Antibody variants against chorismate mutase

Our target is chorismate mutase from the Terrabacteria group: MGVRAVRGATTVEADTVEAIDKNVQELVSAMLERNSIHKDQLISILFTATPDLHAMFPAAAARALGLGDVPLMCAQELSIDGAVALCVRVMMHIEDDRARGEFHHVYLRGAVGLRDDLPD

We start from this antibody Fv: VH: QVQLVQSGAEVKKPGSSVKVSCKASGGTSNKYYIHWVRQAPGQGLEWMGIIIMLSGAAYYNQRFKGRVTITADESTSTAYMELSSLRSEDTAVYYCARRDFDSDTGSLMAVWGQGTLVTVSS VL: DIVMTQTPLSLSVTPGQPASISCRSSQSLLDLDGNNLLHWYLQKPGQSPQLLIYEASNRASGVPDRFSGSGSGTDFTLKISRVEAEDVGVYYCMQAIQSPRTFGQGTKLEIK

Backbone model:
């Protein structure tokens, strides 16, 4: 078993608890499902949110998926002119033996344009 | 039909705490949110906070500066709002509210509890 | 916090006549999907608030078609085409685009 990483991003329609909770759950669930990741493989999950999001910690959405015992951290995303607004990014570190190129990075909703190598 | 039933009216002294309950019935999922809203006599509506019933995570209007605590008991479909260090200005009817369907979508406060009058007097 | 300003604060209407209530927000209520996250509530005397209009213009289930909502961005209007005695109460607009949720001051509708 080695250490591997999976990335994802999504947007939310509004700075509200319901919107952030729903769309982050959707993203984390998609990252796990599309990569066949079991929660026992998770080392940590890092969440970033753009400065226009204030309503809740995105990491709290992971608890609804049974990931409350996984180390979680939230940070503010870089405030770059022209960057995608109302955006949450996720980095998962996992124990896995797959090669780096075998993982499916997940970009949903308004974040689809952030993937620079492949479409969904 | 989803219904919200709240605990009964309370009379409290300044400096004490109150805990109001809100029990949801008629739904089939724990994927919903409970909002808390209060209304002082003759005044408008003031949003206090929200809880994610599934996770128990709660978020607050900063106006209350850590005096409000919202919790959930998922097994009984009951949310609680506790307001501490009560002042006479906290005299109000306290409401819980949620959307009318079992869904993790939407921000509508379509279903409201009957309200709980909390009177703070010395 | 987004400030929601209602006008008028009080409205006295002869039965059968129209009524109009304005709600203005200090910031745009338009979400990324193009929806206006502005909701209207009616609180009848002695009752809990009830949802009338969601997302600026959609009537909630069971709400009569004499109620209509319009507007976009920062300016919104609730109209009642023919006021009936049962419409008495206080009308509130609420923004749902960001935390904390905020309500207008309320508009009291009375029958003249």
């Amino acid at each position: 078993m080695g250490v591997r990483a999976v990335r994802g991003a999504t947007t939310v329609e509004a700075d509200t608890v319901e919107a952030i909770d729903k769309n982050v759950q959707e993203l984390v669930s998609a990252m796990l499902e599309r990569n066949s990741i079991h929660k026992d493989q998770l080392i940590s999950i890092l969440f970033t949110a753009t400065p226009d999001l204030h309503a809740m910690f995105p990491a709290a959405a992971a608890r609804a998926l049974g990931l409350g015992d996984v180390p979680l951290m939230c940070a503010q995303e870089l405030s770059i002119d022209g960057a995608v607004a109302l955006c949450v990014r996720v980095m998962m570190h996992i124990e896995d033996d797959r090669a780096r190129g075998e993982f499916h990075h997940v970009y949903l909703r308004g974040a689809v344009g952030l993937r620079d190598d492949l479409p969904d | 039909q989803v219904q919200l039933v709240q605990s009964g009216a309370e009379v409290k002294k300044p400096g004490s705490s109150v805990k109001v309950s809100c029990k949801a019935s008629g739904g089939t999922s724990n994927k919903y949110y409970i909002h808390w809203v209060r209304q002082a006599p003759g005044q408008g509506l003031e949003w206090m906070g929200i809880i994610i019933m599934l996770s128990g995570a709660a978020y607050y209007n900063q106006r209350f500066k850590g005096r409000v605590t919202i919790t959930a008991d998922e097994s009984t479909s009951t949310a609680y709002m506790e307001l501490s260090s009560l002042r006479s200005e906290d005299t109000a009817v306290y409401y819980c509210a949620r959307r009318d369907f079992d869904s993790d979508t939407g921000s509508l406060m379509a279903v409201w509890g009957q309200g709980t009058l909390v009177t703070v007097s010395s | 916090d987004i400030v929601m300003t209602q006008t008028p604060l009080s409205l006295s209407v002869t039965p059968g006549q129209p009524a109009s209530i304005s709600c203005r927000s200090s910031q745009s209520l338009l979400d990324l999907d193009g929806n206006n996250l502005l909701h209207w509530y009616l609180q009848k005397p002695g009752q809990s608030p009830q949802l009338l209009i969601y997302e600026a213009s959609n009537r909630a289930s069971g709400v009569p078609d004499r109620f209509s909502g319009s507007g976009s961005g920062t300016d919104f209007t609730l109209k009642i085409s023919r006021v009936e005695a049962e419409d008495v109460g206080v009308y509130y607009c609420m923004q749902a685009i960001q935390s904390p949720r905020t309500f207008g001051q309320g508009t009291k509708l009375e029958i003249k």

Every structure and outcome here is computed rather than measured, with the effect of each substitution inferred from how a prediction rates the interface.

Our first step, H:Y59R, is predicted to be deleterious. H: and L: mark the antibody's heavy and light chains, each numbered sequentially, and target residues have no prefix. H:Y59 rests against V17 and M56, and with arginine there the antibody cannot be placed reliably. A charged side chain probably suits this hydrophobic patch poorly. The starting design remains our baseline, the best so far, on which each step builds.

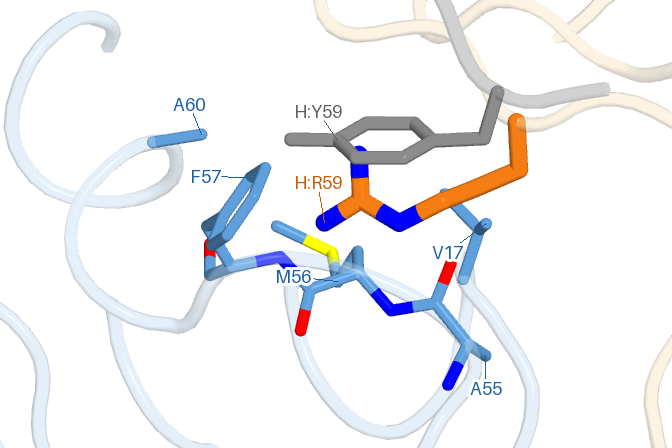
H:Y59R overlaid on the earlier pose near V17 and M56, with the old side chain gray, the new one orange and target residues blue. Each close-up shows one of several predicted models, with close polar atoms joined by dashes; the text counts only contacts that most of the models share.

Next, H:Y33H is also predicted to be deleterious. The tyrosine lies against E18 and D21 and hydrogen bonds to D21, while the histidine variant has no dependable pose. The smaller ring may be unable to reach as far, and we keep tyrosine.

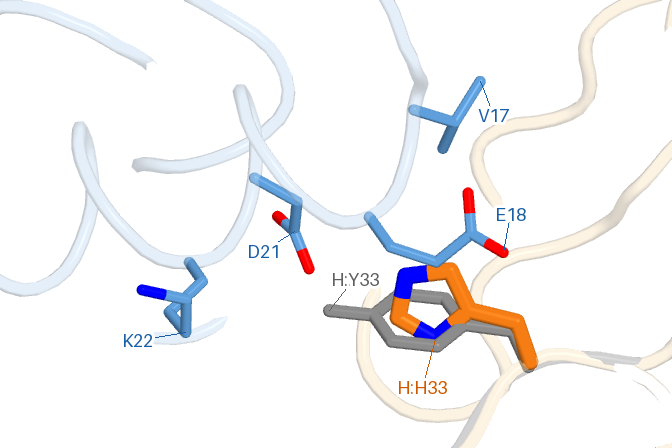
H:Y33H overlaid on the earlier pose, beside target E18 and D21.

On the light chain, L:D31G is predicted to be beneficial. The aspartate presses against E13, another acid. Glycine only grazes it, and L:D33 now packs there. Having one less negative charge near E13 may help, as may a more flexible loop. This variant becomes the baseline.

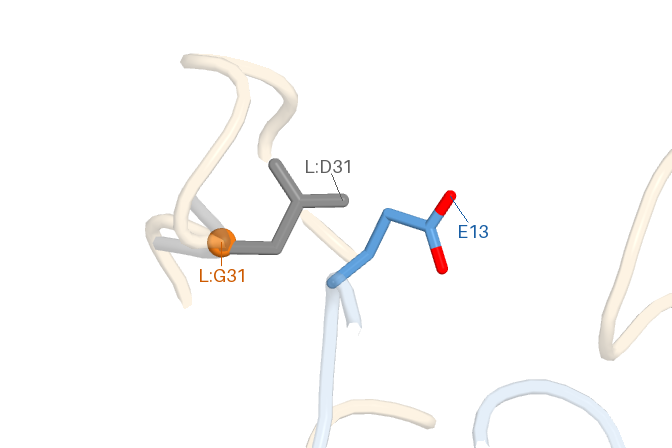
L:D31G beside target E13.

For L:Q98P, the predicted effect is strongly deleterious. The glutamine only brushes D15 and T16, yet proline leaves the placement uncertain. Both neighbours, L:I97 and L:S99, make backbone hydrogen bonds with D15, so proline plausibly distorts the stretch that presents them. Glutamine stays.

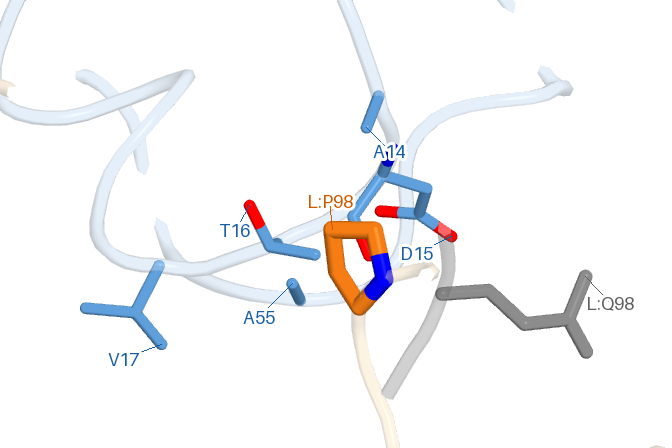
L:Q98P overlaid on the earlier pose, near target D15 and T16.

In the third heavy-chain loop, H:G106A is predicted to be beneficial. Neither residue touches the target consistently, so the contacts do not explain the gain. Alanine might steady the loop, since it allows fewer backbone shapes than glycine. We carry it forward.

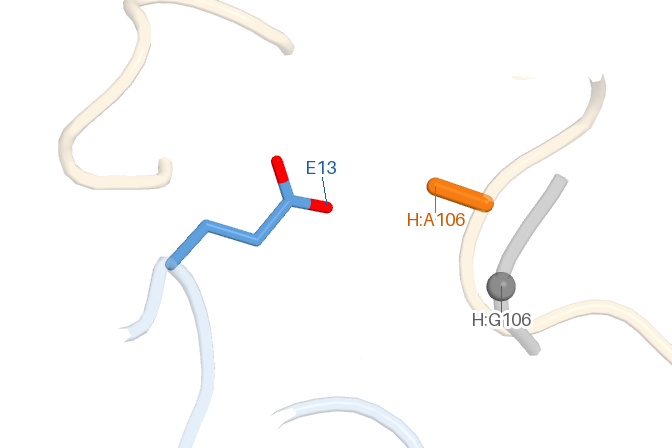
H:G106A with target E13.

In the same loop, H:F101R is predicted to be deleterious. Phenylalanine lies against K22 and Q25 on a target helix. Arginine finds no lasting contact, although H:L54 now meets A64. Losing the ring's packing is a likely cost, and a positive charge may be unwelcome near K22. The baseline holds.

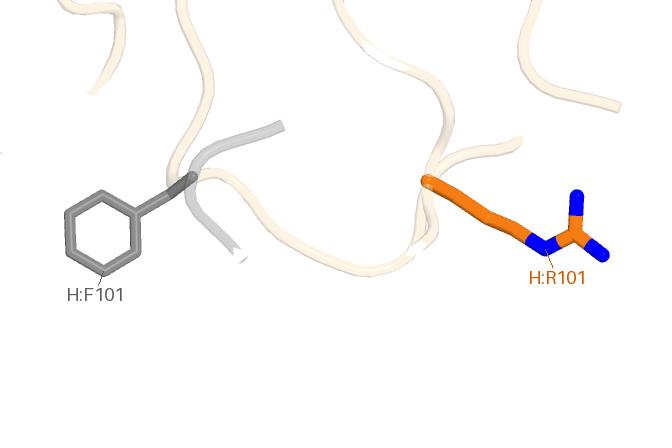
H:F101R, with the old binder overlaid on the new pose.

The next step, H:I52N, is predicted to be strongly deleterious. Isoleucine sits against V17 and D21, whereas the asparagine variant has no reliable placement. A polar amide is probably a poor partner for the hydrocarbon side chain of V17, and isoleucine remains.

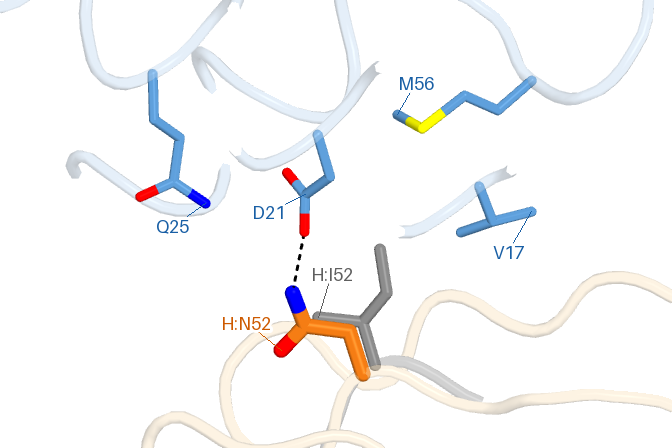
H:I52N near target V17, D21 and M56.

With H:F101Y, the prediction is a deleterious change. Tyrosine hydrogen bonds to D21 and Q25 in place of the packing against K22 and Q25, and H:L54 again reaches A64. The new bonds apparently do not repay that loss, perhaps because polar groups must shed water to form them. We keep phenylalanine.

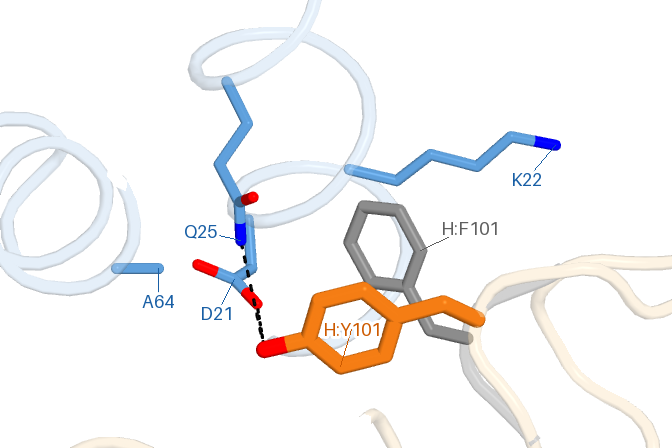
H:F101Y near target D21, K22 and Q25.

Now take H:Y33F, which is predicted to be strongly deleterious. The ring packs against V17, E18 and D21, but without its hydroxyl it cannot hydrogen bond to D21. Elsewhere, H:F101 loses K22 and Q25, while H:L54 gains A64 and L:I97 gains A14. The hydroxyl seems to help position the heavy chain on the helix, so tyrosine stays.

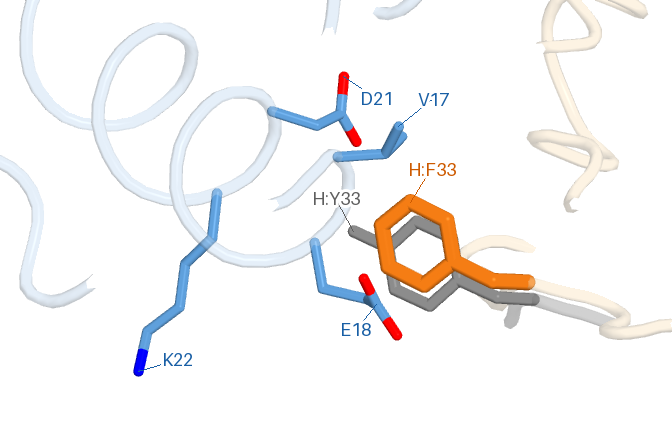
H:Y33F beside target V17, E18 and D21.

The substitution H:F101L is predicted to be deleterious. Leucine fails to keep the contacts with K22 and Q25, and although L:E55 is no longer close to the like-charged E13, that does not compensate. Taken with arginine and tyrosine, this suggests that the site prefers a plain aromatic ring, which we retain.

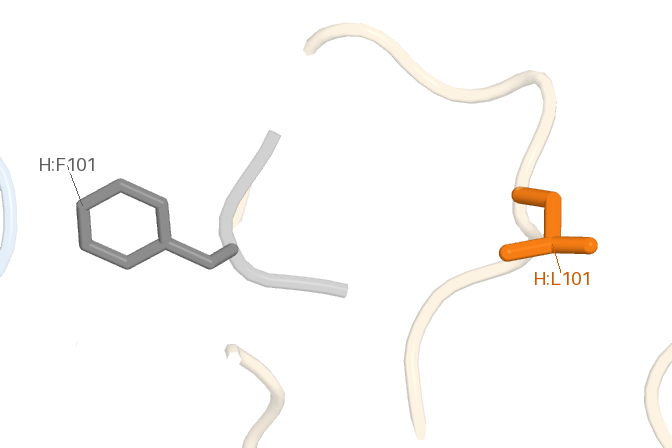
H:F101L, with the old binder overlaid on the new pose.

Next comes H:R99S, predicted to be beneficial. Arginine packs against E18, whereas serine hydrogen bonds to it. Around it, H:Y33 gains contact with V17, H:S103 makes a backbone hydrogen bond with K22, and H:S107 bonds to T16. Arginine might look the natural partner for glutamate, but the smaller residue may let the loop settle closer. This is our new baseline.

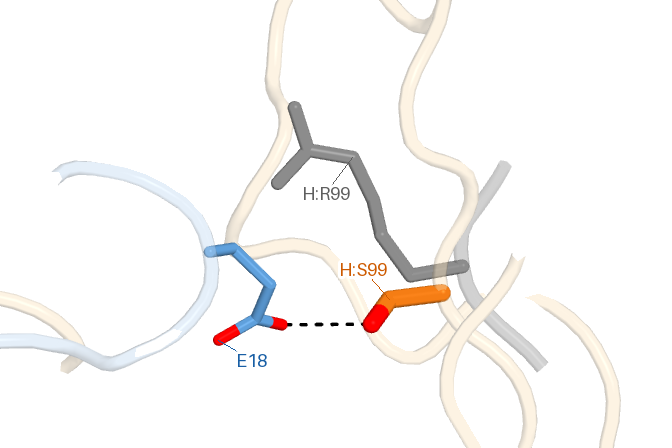
H:R99S beside target E18.

On that background, H:Y33R is predicted to be strongly deleterious. Tyrosine covers V17, E18 and D21 and bonds to D21, while arginine yields no trustworthy pose despite the nearby acids. As with histidine and phenylalanine, the likely problem is that the site needs both the ring and its hydroxyl. The baseline is unchanged.

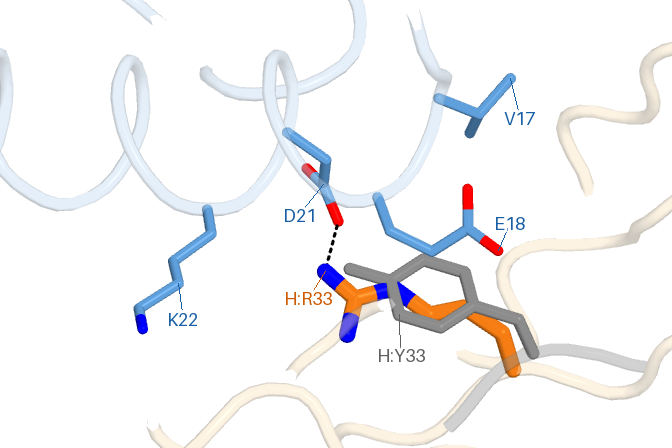
H:Y33R beside target V17, E18 and D21.

Turning to H:Y59F, we find it is predicted to be neutral. Either ring rests on V17 and M56. H:I52 gains contact with D21 and L:L32 a backbone hydrogen bond with E13, without a net advantage. Here the hydroxyl appears dispensable, and the earlier arginine result suggests that the hydrophobic ring is what counts. Tyrosine stays in the baseline.

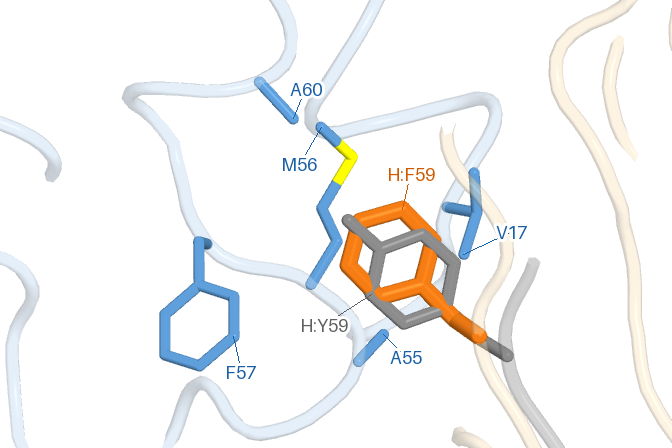
H:Y59F near target V17, M56 and F57.

Back on the light chain, L:S99K is predicted to be strongly deleterious. Serine fits against A55 and shares a backbone hydrogen bond with D15. With lysine, the pose becomes uncertain. A long, charged side chain may crowd this spot and pull the backbones apart, so we keep serine.

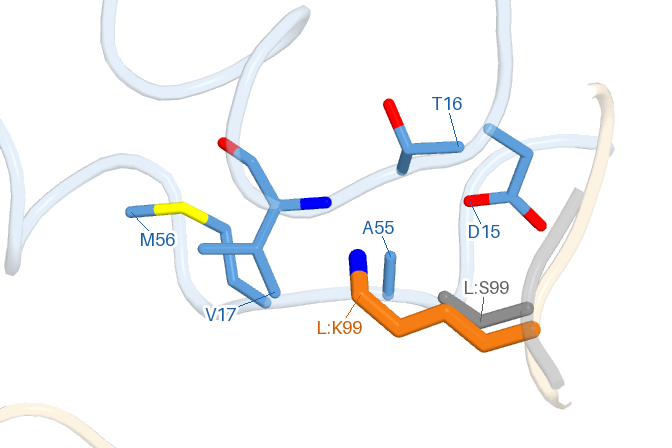
L:S99K overlaid on the earlier pose, near target D15 and A55.

For L:D33L, the predicted effect is deleterious. Aspartate sits close to the like-charged E13, and leucine replaces that with packing, which sounds favorable. The local contacts therefore do not explain the result, though L:I97 does lose its contact with A14. Aspartate remains.

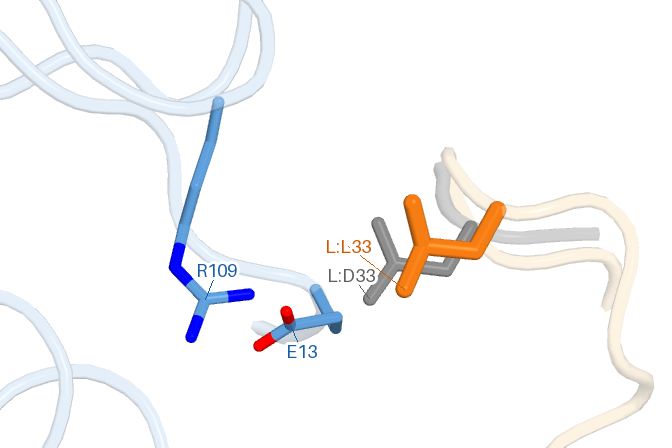
L:D33L near target E13 and R109.

The step H:I52V is predicted to be neutral. In this baseline, isoleucine contacts V17 and M56. The shorter valine only skims V17 and D21, while H:S99 adds packing against E18. Set beside asparagine, this suggests that hydrophobic character matters more than exact size. We stay with isoleucine.

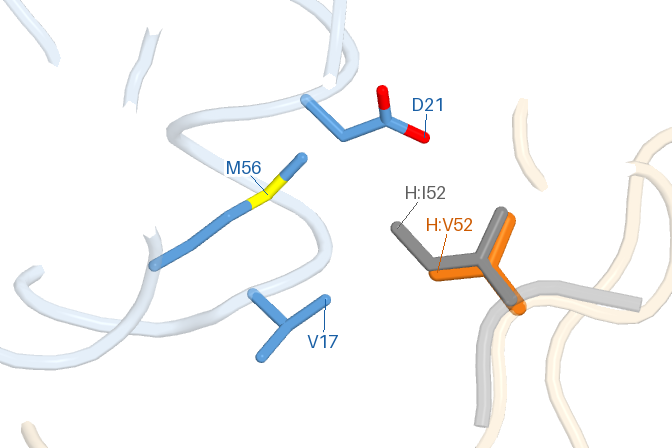
H:I52V near target V17, D21 and M56.

In the third light-chain loop, L:R101W is predicted to be deleterious. Arginine lies against T16 and forms a salt bridge with E18. Tryptophan touches both but carries no charge. L:L32 gains packing and a backbone hydrogen bond with E13, while H:Y33 loses V17. The missing salt bridge is the likeliest cost, and arginine stays.

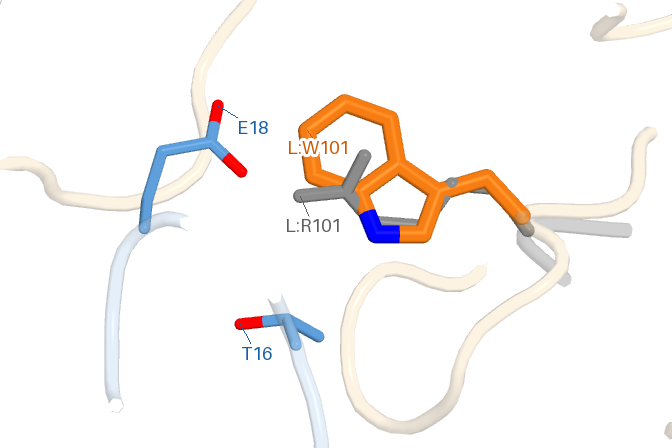
L:R101W beside target T16 and E18.

The best design of the series thus carries L:D31G, H:G106A and H:R99S. Together they are predicted to be strongly beneficial relative to the start, although confidence in the modelled interface is moderate.

Its sequence is: VH: QVQLVQSGAEVKKPGSSVKVSCKASGGTSNKYYIHWVRQAPGQGLEWMGIIIMLSGAAYYNQRFKGRVTITADESTSTAYMELSSLRSEDTAVYYCARSDFDSDTASLMAVWGQGTLVTVSS VL: DIVMTQTPLSLSVTPGQPASISCRSSQSLLGLDGNNLLHWYLQKPGQSPQLLIYEASNRASGVPDRFSGSGSGTDFTLKISRVEAEDVGVYYCMQAIQSPRTFGQGTKLEIK

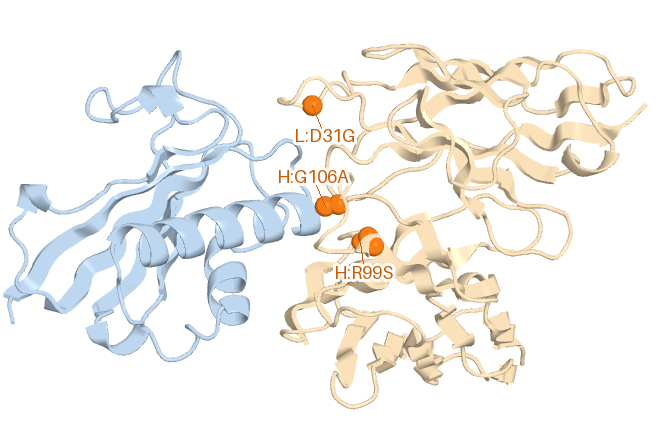
The final complex, with the target pale blue, the binder pale orange and the substitutions L:D31G, H:G106A and H:R99S as orange spheres.

So what does this target want from a binder? The predictions favor a close fit along the helix that carries V17 to Q25. That means tyrosine at H:33 to bond with D21, phenylalanine at H:101 against K22 and Q25, and polar partners for E18: arginine at L:101, serine at H:99 and the untested H:H35. Over V17 and M56 they favor hydrophobic surfaces, with isoleucine or valine at H:52 and tyrosine or phenylalanine at H:59.

Along the preceding target loop, they favor intact backbone pairing with D15, with serine at L:99 and no proline at L:98. They prefer glycine to aspartate at L:31 and alanine to glycine at H:106, but aspartate to leucine at L:33, so removing an acid near E13 does not always pay. They disfavor charged or polar side chains on the hydrophobic patch, and they warn against trading a well-fitted ring for an extra hydrogen bond or an apparently complementary charge.